# Reading a Basic, Mixed Surface: A Helical Minibinder on a Doc Toxin

The target is the death on curing protein, a Doc toxin from Gemmataceae; Doc proteins are the toxin halves of bacterial toxin–antitoxin pairs. The site poses a problem of mixed chemistry. Several arginines give it positive charge, a polar loop exposes backbone groups that want hydrogen-bonding partners, and between them lie small nonpolar patches. A binder must answer charge with charge without losing close packing. Every structure and every verdict on binding below comes from computational prediction; nothing here has been measured.

Target sequence: MSFDVSANAREDVAAAIRVYNTHPEPNGGALLAEIEAAFVRIAEMPRLCSPVEDGVPGCEIREYFIERFRQRVIYLMNGDDVLVVAVVHATRRTGAWHRNLPTDPPAGAS

Starting binder sequence: MSAEERRIRRRLRRSARRFREDLEGFPDEFESDEALEEFVADFLDDMLERVLRTPAGRRNAAFVVRELREILREFREFFSFSALRRELAQ

A model of the two together, with the target as the first chain:
């Protein structure tokens, strides 16, 4: 089993952290800690998290919800391999993260 | 308005301005004005919690709450105006 974070998801994380660091008392460090904990939980038991409701046909896509910051950590499964593809706030439009998906399906042997 | 209150207002307004600029970079990321307002309210609630953990914030808690309510009202006016402009541009 592999676990990886796509370039687009890393950009999502950086942007989200930047938002919370605009506070008069910056809070991006707490968000980063929650995201890193989410990654650990996903890697440990990736199929305990719920399938997304805004998925695409032919792909197994699940989400871990960070309740404190209302962030959806969205990841793609290929067999037992995990790729985090997006981190988006719960209020973002349905399917806002679809642009983050790879143009080719992940290879099962890669 | 006290010097401490003026400093708090300045910091809150600077943060809100930066947040609004961030939102302007994502013009169609929200399904509705209600979803966008919910996102803004969530951001402001987190800001309130963080400020009230400081001694200055606790001393001025009523002022902080009033300022954040005003900021939310301004965002609501901004969102309503922007939505109308998008409808008229069609």
């Amino acid at each position: 089993m592999s676990f990886d974070v796509s370039a687009n998801a890393r950009e999502d994380v950086a942007a989200a952290i930047r938002v919370y660091n605009t506070h008069p008392e910056p809070n991006g460090g707490a968000l980063l800690a929650e995201i890193e904990a989410a990654f650990v939980r996903i890697a440990e038991m990736p199929r305990l998290c719920s399938p997304v409701e805004d998925g695409v046909p032919g792909c197994e896509i699940r989400e871990y919800f960070i309740e404190r910051f209302r962030q959806r950590v969205i990841y793609l499964m290929n067999g037992d391999d995990v790729l985090v593809v997006a981190v988006v706030h719960a209020t973002r439009r349905t399917g806002a993260w679809h642009r983050n998906l790879p143009t080719d399906p992940p290879a099962g042997a890669s | 308005m006290s010097a401490e209150e003026r400093r708090i207002r300045r910091r809150l307004r600077r943060s809100a301005r930066r947040f609004r600029e961030d939102l302007e970079g994502f013009p169609d990321e929200f399904e509705s004005d209600e979803a966008l307002e919910e996102f803004v309210a969530d951001f402001l609630d987190d800001m309130l919690e963080r400020v009230l953990r400081t001694p200055a914030g606790r001393r001025n808690a009523a002022f902080v709450v009033r300022e954040l309510r005003e900021i939310l009202r301004e965002f609501r006016e901004f969102f309503s105006f922007s939505a109308l402009r998008r409808e008229l541009a069609q």

The binder is a 90-residue helical protein. Its first helix lies over the target's Val19, Thr22 and Pro24. The following loop meets Arg92 and Arg93, and the second helix runs from Arg70, His89 and Thr91 across to His23, Pro24 and Asn27. This starting design is the first current lead.

## The two helices over target Val19, Thr22 and His23

The first variant carries two mutations in the binder's second helix, phenylalanine 43 to leucine and methionine 47 to arginine. Its grip on the target is predicted to loosen, and the starting design remains the current lead. In the lead, Phe43 packs against target Val19 and His23, while Met47 packs against His23 and Pro24. The model gives no reliable placement for either replacement. A charged arginine is probably a poorer partner than methionine for this packing, but the pair does not show which mutation does the harm.

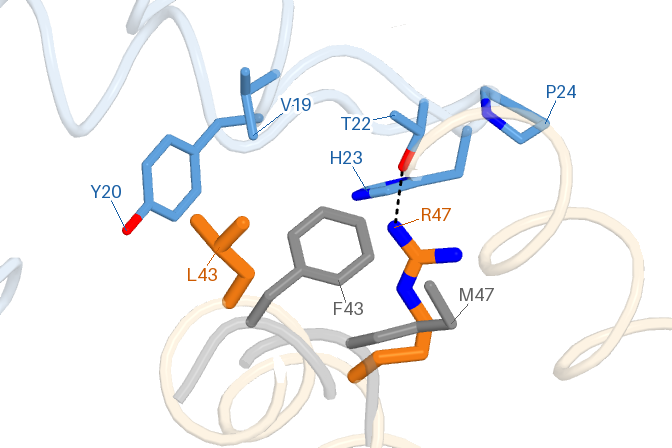
Binder mutations Met47 to Arg and Phe43 to Leu near target Val19, Tyr20, Thr22, His23 and Pro24, with old side chains gray, new ones orange and target residues blue. Throughout, dashed lines are the polar contacts of just the one model drawn; only those that persist from model to model count as bonds in the text.

The next variant combines phenylalanine 19 to tryptophan, in the first helix, with aspartate 46 to glutamate, in the second. The predicted verdict is destabilizing for binding, so the lead is unchanged. Phe19 packs on target Val19; Asp46 packs on Tyr20 and His23 and hydrogen-bonds to His23 and Asn27. Neither new contact can be read with confidence. Both replacements are larger than the originals, so crowding is a possible cause, though the two effects cannot be separated.

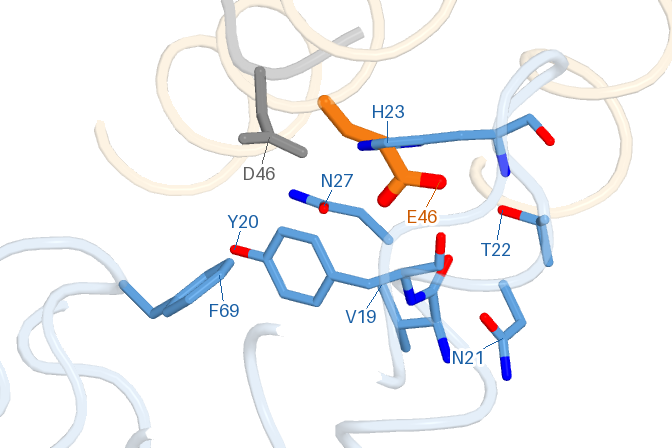
Binder mutation Asp46 to Glu, laid onto the earlier design's pose, near target Val19, Tyr20, Asn21, Thr22, His23, Asn27 and Phe69.

A single mutation follows in the first helix, serine 15 to tyrosine. Its predicted effect on binding is negative, and the current lead stays in place. Ser15 hydrogen-bonds to the backbone of target Thr22 and packs on Pro24. The tyrosine has no dependable modelled position. Its much greater bulk is the likeliest difficulty in a place that serine fills closely.

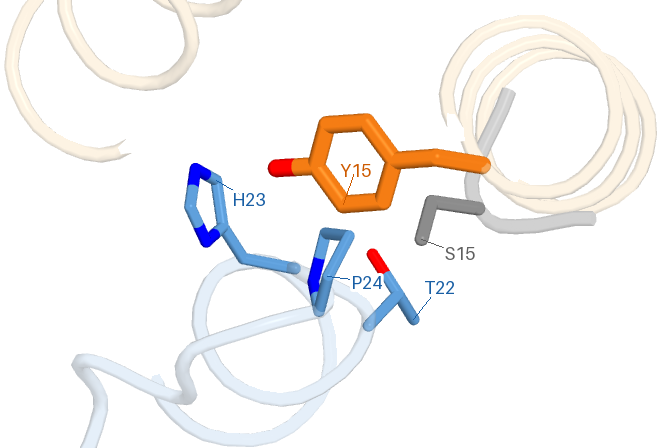
Binder mutation Ser15 to Tyr near target Thr22, His23 and Pro24.

## From target Glu25 to the arginine loop

Here arginine 11 to isoleucine, in the first helix, is paired with alanine 35 to aspartate, at the second helix. The variant's grip is predicted to loosen, and it is not carried forward. Arg11 forms a salt bridge with target Glu25, hydrogen-bonds to the backbone of Pro24 and packs on that proline; Ala35 makes only marginal contact with Thr91. The variant's own contacts remain unresolved. Isoleucine cannot supply the charge that pairs with Glu25, which may contribute, but the aspartate may matter too.

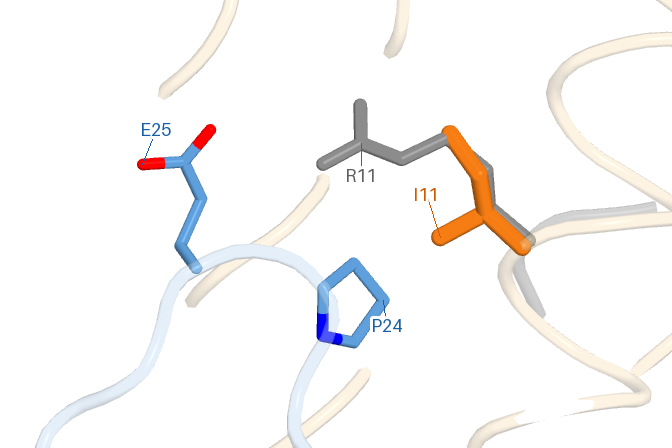
Binder mutation Arg11 to Ile near target Pro24 and Glu25.

In the loop between the helices, the mutation is glutamate 29 to valine. It is predicted to be destabilizing for binding, leaving the lead as it was. Glu29 packs on target Arg92, forms salt bridges with Arg92 and Arg99, and shares a backbone-to-backbone hydrogen bond with Arg93. No trustworthy pose shows what the valine does instead. The simplest inference is that an uncharged side chain cannot replace the negative charge facing these arginines.

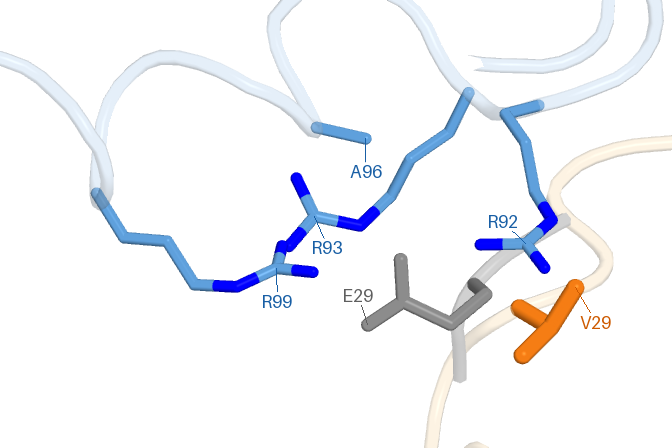
Binder mutation Glu29 to Val, laid onto the earlier design's pose, near target Arg92, Arg93, Ala96 and Arg99.

The next variant changes one phenylalanine in each helix: phenylalanine 19 to isoleucine and phenylalanine 39 to histidine. The predicted effect on binding is negative, and the starting design is still the current lead. Phe19 packs on target Val19, and Phe39 packs on His89 and Thr91. The modelled pose is too uncertain to show replacement contacts. Exchanging Phe39 for a more polar ring may weaken nonpolar packing, yet Ile19 could be equally responsible.

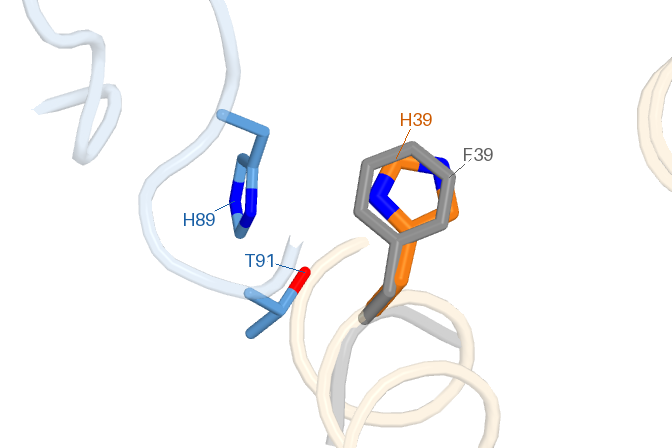
Binder mutation Phe39 to His, laid onto the earlier design's pose, near target His89 and Thr91.

## The arginine loop, target Thr22 and His89

Position 29 now receives a different mutation, glutamate 29 to aspartate. The grip of this variant is predicted neither to tighten nor to loosen, and the lead is retained. Asp29 keeps every contact of Glu29: packing on target Arg92, salt bridges with Arg92 and Arg99, and the backbone hydrogen bond with Arg93. Elsewhere, the binder's Asp42 gains packing on His89. The shared negative charge plausibly explains why the shorter side chain serves as well.

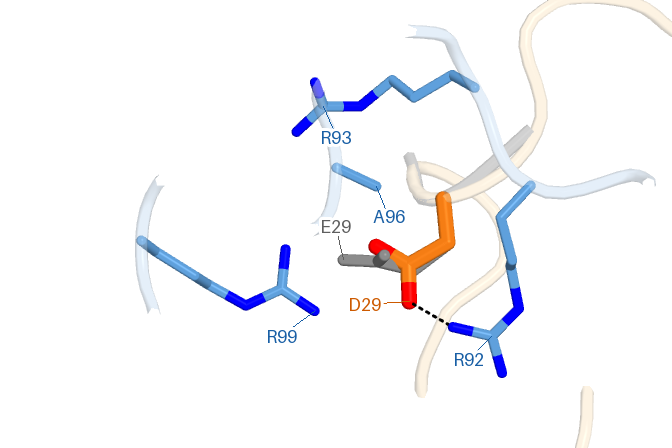
Binder mutation Glu29 to Asp near target Arg92, Arg93, Ala96 and Arg99.

In the first helix, the binder's own arginine 18 to histidine is the next mutation. The predicted verdict is neutral for binding, so the current lead does not change. Arginine and histidine alike pack on target Thr22, and Asp42 again gains packing on His89. The preserved contact with Thr22 suggests that this position does not depend on arginine's particular shape.

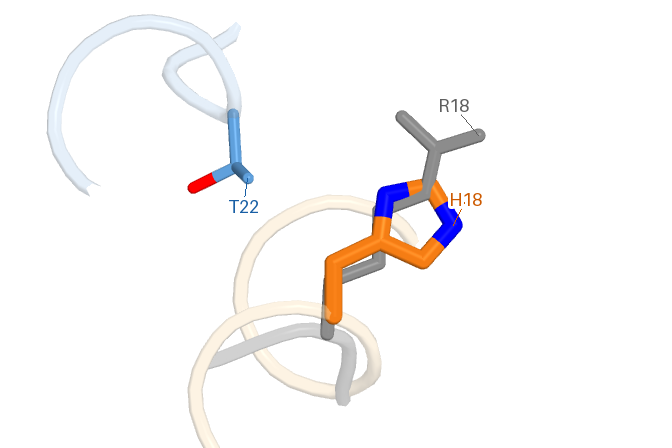
Binder mutation Arg18 to His near target Thr22.

The second helix then takes aspartate 42 to tryptophan. The predicted effect on binding is negative, and the mutation is dropped. Asp42 hydrogen-bonds to target His89. What tryptophan would touch cannot be established from the model. It is far bulkier and lacks aspartate's negative charge, either of which could make it a poor substitute here.

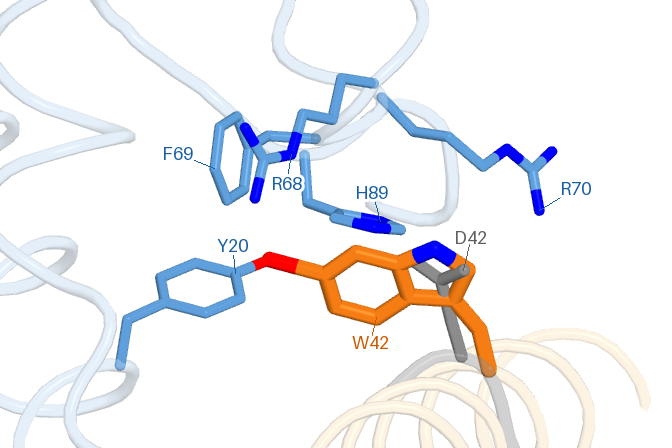
Binder mutation Asp42 to Trp near target Tyr20, Arg68, Phe69, Arg70 and His89.

## Around target Arg18 and Arg93

Near the end of the first helix, the mutation is aspartate 22 to glutamate. The variant's grip on the target is predicted to tighten, and it becomes the current lead. Asp22 makes only slight contact with target Val19, whereas Glu22 forms a salt bridge with target Arg18. The binder's Val51 loses its packing on Pro24. The longer acidic side chain probably reaches a partner that aspartate does not, and this appears to outweigh the lost contact.

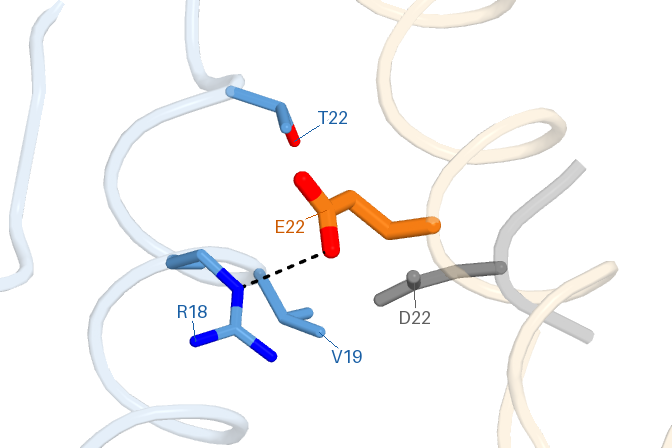
Binder mutation Asp22 to Glu near target Arg18, Val19 and Thr22.

Two mutations are now made on this new lead, glutamate 22 to aspartate and, in the loop, glutamate 31 to lysine. The predicted verdict is strongly destabilizing for binding, and Glu22 and Glu31 are both kept. Glu22 holds the salt bridge with target Arg18, while Glu31 packs on Arg93. The variant has no reliable pose. Lysine would place positive charge beside an arginine, a plausible source of repulsion, though the pair leaves each share of the loss unsettled.

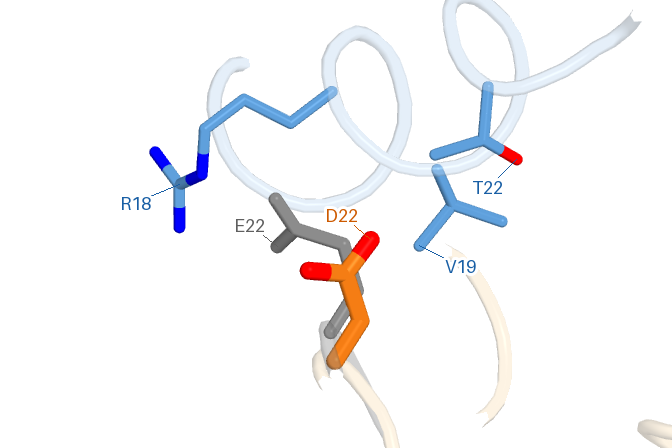
Binder mutation Glu22 to Asp, laid onto the earlier design's pose, near target Arg18, Val19 and Thr22.

Glutamate 31 to lysine appears again, this time with aspartate 46 to valine in the second helix. Binding is predicted to suffer a large negative effect, and the lead with Glu22 stands. Glu31 packs on target Arg93; Asp46 packs on Tyr20 and His23 and hydrogen-bonds to Asn27. The new contacts are again indeterminate. Valine's side chain cannot hydrogen-bond to Asn27, and lysine reverses the charge near Arg93, so either change could contribute.

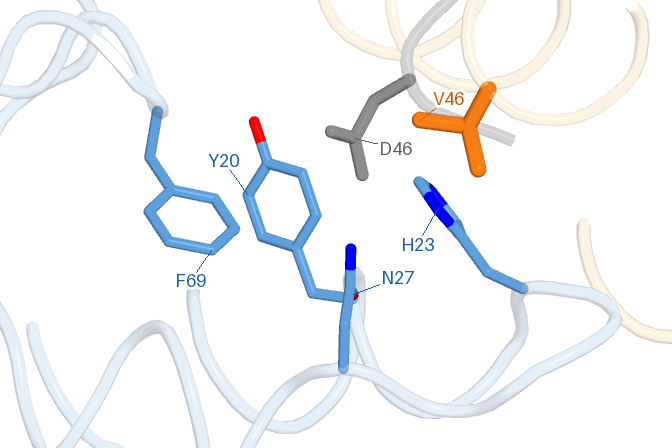
Binder mutation Asp46 to Val near target Tyr20, His23, Asn27 and Phe69.

## The loop from target Thr22 to Asn27, and its neighbours

Further along the second helix, the mutation is arginine 50 to asparagine. The variant's grip is predicted to tighten by a large margin, and it becomes the current lead. Arg50 hydrogen-bonds to the backbone of target Pro26 and to Asn27, and packs on Asn27, but its positive charge sits near that of Arg68. Asn50 instead packs on His23 and Glu25 and hydrogen-bonds to the backbone of Glu25, while Val51 regains its packing on Pro24. Relief from like charge is a reasonable partial explanation.

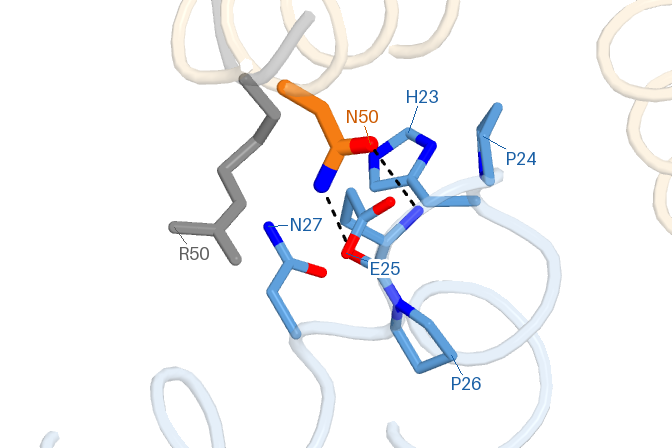
Binder mutation Arg50 to Asn near target His23, Pro24, Glu25, Pro26 and Asn27.

Back in the first helix, the mutation is serine 15 to alanine. The predicted verdict is neutral for binding, and the lead keeps its serine. Ser15 hydrogen-bonds to the backbone of target Thr22 and packs on His23 and Pro24; Ala15 gives up the hydrogen bond but keeps the packing. The small size common to both residues seems to matter more here than the hydroxyl group.

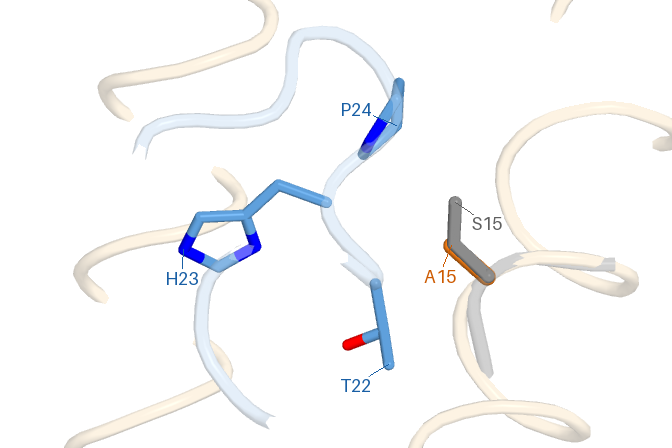
Binder mutation Ser15 to Ala near target Thr22, His23 and Pro24.

The same position next changes from serine 15 to isoleucine, together with glutamate 29 to aspartate in the loop. The predicted effect on binding is strongly negative, and neither mutation is adopted. Ser15 has the contacts just described, and Glu29 packs on target Arg92, forms a salt bridge with it and shares a backbone hydrogen bond with Arg93. The model offers no firm contacts for the variant. Since Asp29 alone is predicted to be neutral in the starting design, suspicion falls on the bulkier isoleucine, without proof.

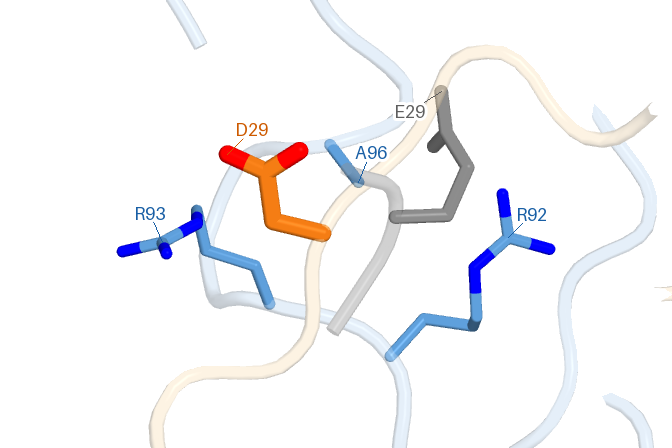
Binder mutation Glu29 to Asp near target Arg92, Arg93 and Ala96.

Two mutations in the second helix come next, valine 40 to leucine and asparagine 50 to glutamine. The variant's grip is predicted to loosen greatly, so Asn50 stays. Residue 40 has no steady target contact before or after, and Gln50 keeps the contacts of Asn50 with target His23 and Glu25. Elsewhere, Phe30 loses packing on Thr91, Phe43 on Tyr20 and Val51 on Pro24. The binder's Arg18 gains a hydrogen bond to the backbone of Asn21, and Phe43 gains one from its own backbone to His23. The lost packing may contribute, but the contacts at the mutated positions do not explain so large a drop.

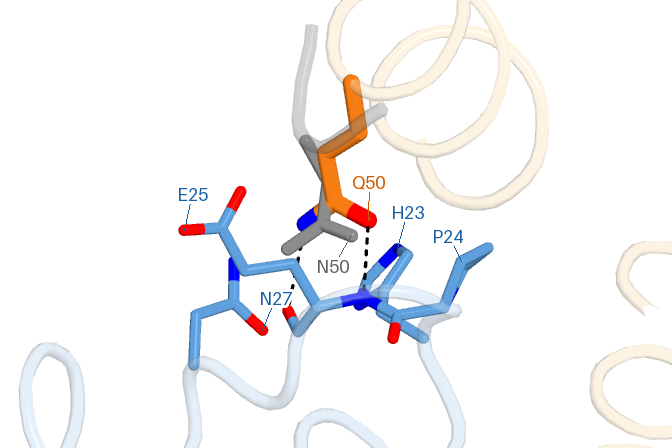
Binder mutation Asn50 to Gln near target His23, Pro24, Glu25 and Asn27.

The next pair joins arginine 11 to lysine, in the first helix, with phenylalanine 43 to valine, in the second. The predicted verdict is stabilizing for binding, and the variant becomes the current lead. Both Arg11 and Lys11 only graze target Pro24. Phe43 packs on Val19, Tyr20 and His23; Val43 keeps the first two but not His23. Met47 gains a hydrogen bond from its backbone to His23, while Asp42 loses a salt bridge with Arg70. These mixed changes do not clearly account for the gain, and neither mutation can claim it alone.

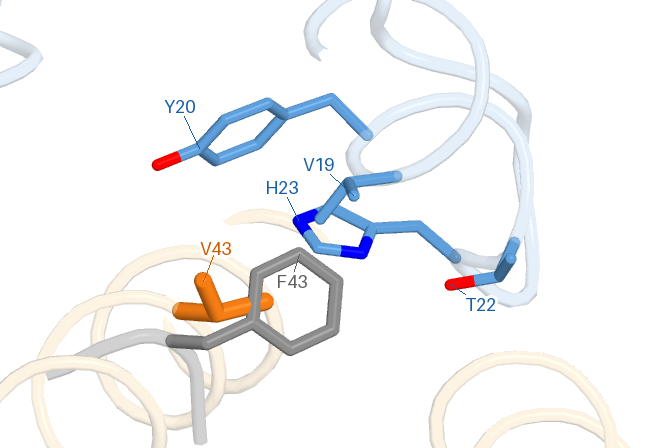
Binder mutation Phe43 to Val near target Val19, Tyr20, Thr22 and His23.

## The resulting design

That variant is the overall best. It differs from the starting design by Lys11, Glu22, Val43 and Asn50, and is predicted to bind far better.

Best binder sequence: MSAEERRIRRKLRRSARRFREELEGFPDEFESDEALEEFVADVLDDMLENVLRTPAGRRNAAFVVRELREILREFREFFSFSALRRELAQ

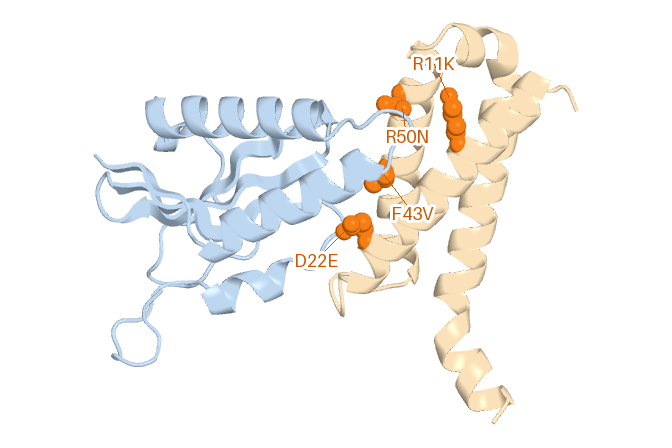
The whole final complex, with the target pale blue, the binder pale orange and the side chains that differ from the start shown as orange spheres.

## What this target wants from a binder

The predictions favor negative charge opposite the target's arginines. Position 22 favors glutamate, which reaches target Arg18, over aspartate. Position 29 accepts either acid beside Arg92 but not valine. Glu31 is best kept near Arg93: lysine there appears in two strongly disfavored pairs, although its own effect is never isolated. Glu38, which pairs with Arg70 in the final model, is untested.

Along the polar loop, the predictions favor compact side chains. Position 15 suits serine or alanine; tyrosine is disfavored, and isoleucine probably is too. At position 50, asparagine is strongly preferred to arginine, whereas glutamine fails only in company with another mutation. Asp42, beside His89, should not become tryptophan. Asp46, which bonds to His23 and Asn27, is a sensible residue to keep, though both of its replacements were tested in pairs.

The nonpolar contacts call for more caution. Phe19, Phe39 and Met47 pack on Val19, His89 and the His23–Pro24 patch respectively, and every variant that replaces them is disfavored, but always alongside a second mutation. Position 43 accepts valine in a favorable pair, while leucine appears in an unfavorable one, so an aromatic ring is not essential there. Position 11 tolerates lysine in that same favorable pair, and position 18 accepts arginine or histidine. Above all, the predictions advise against adding positive charge near the target's arginines and against forcing bulk into closely packed positions.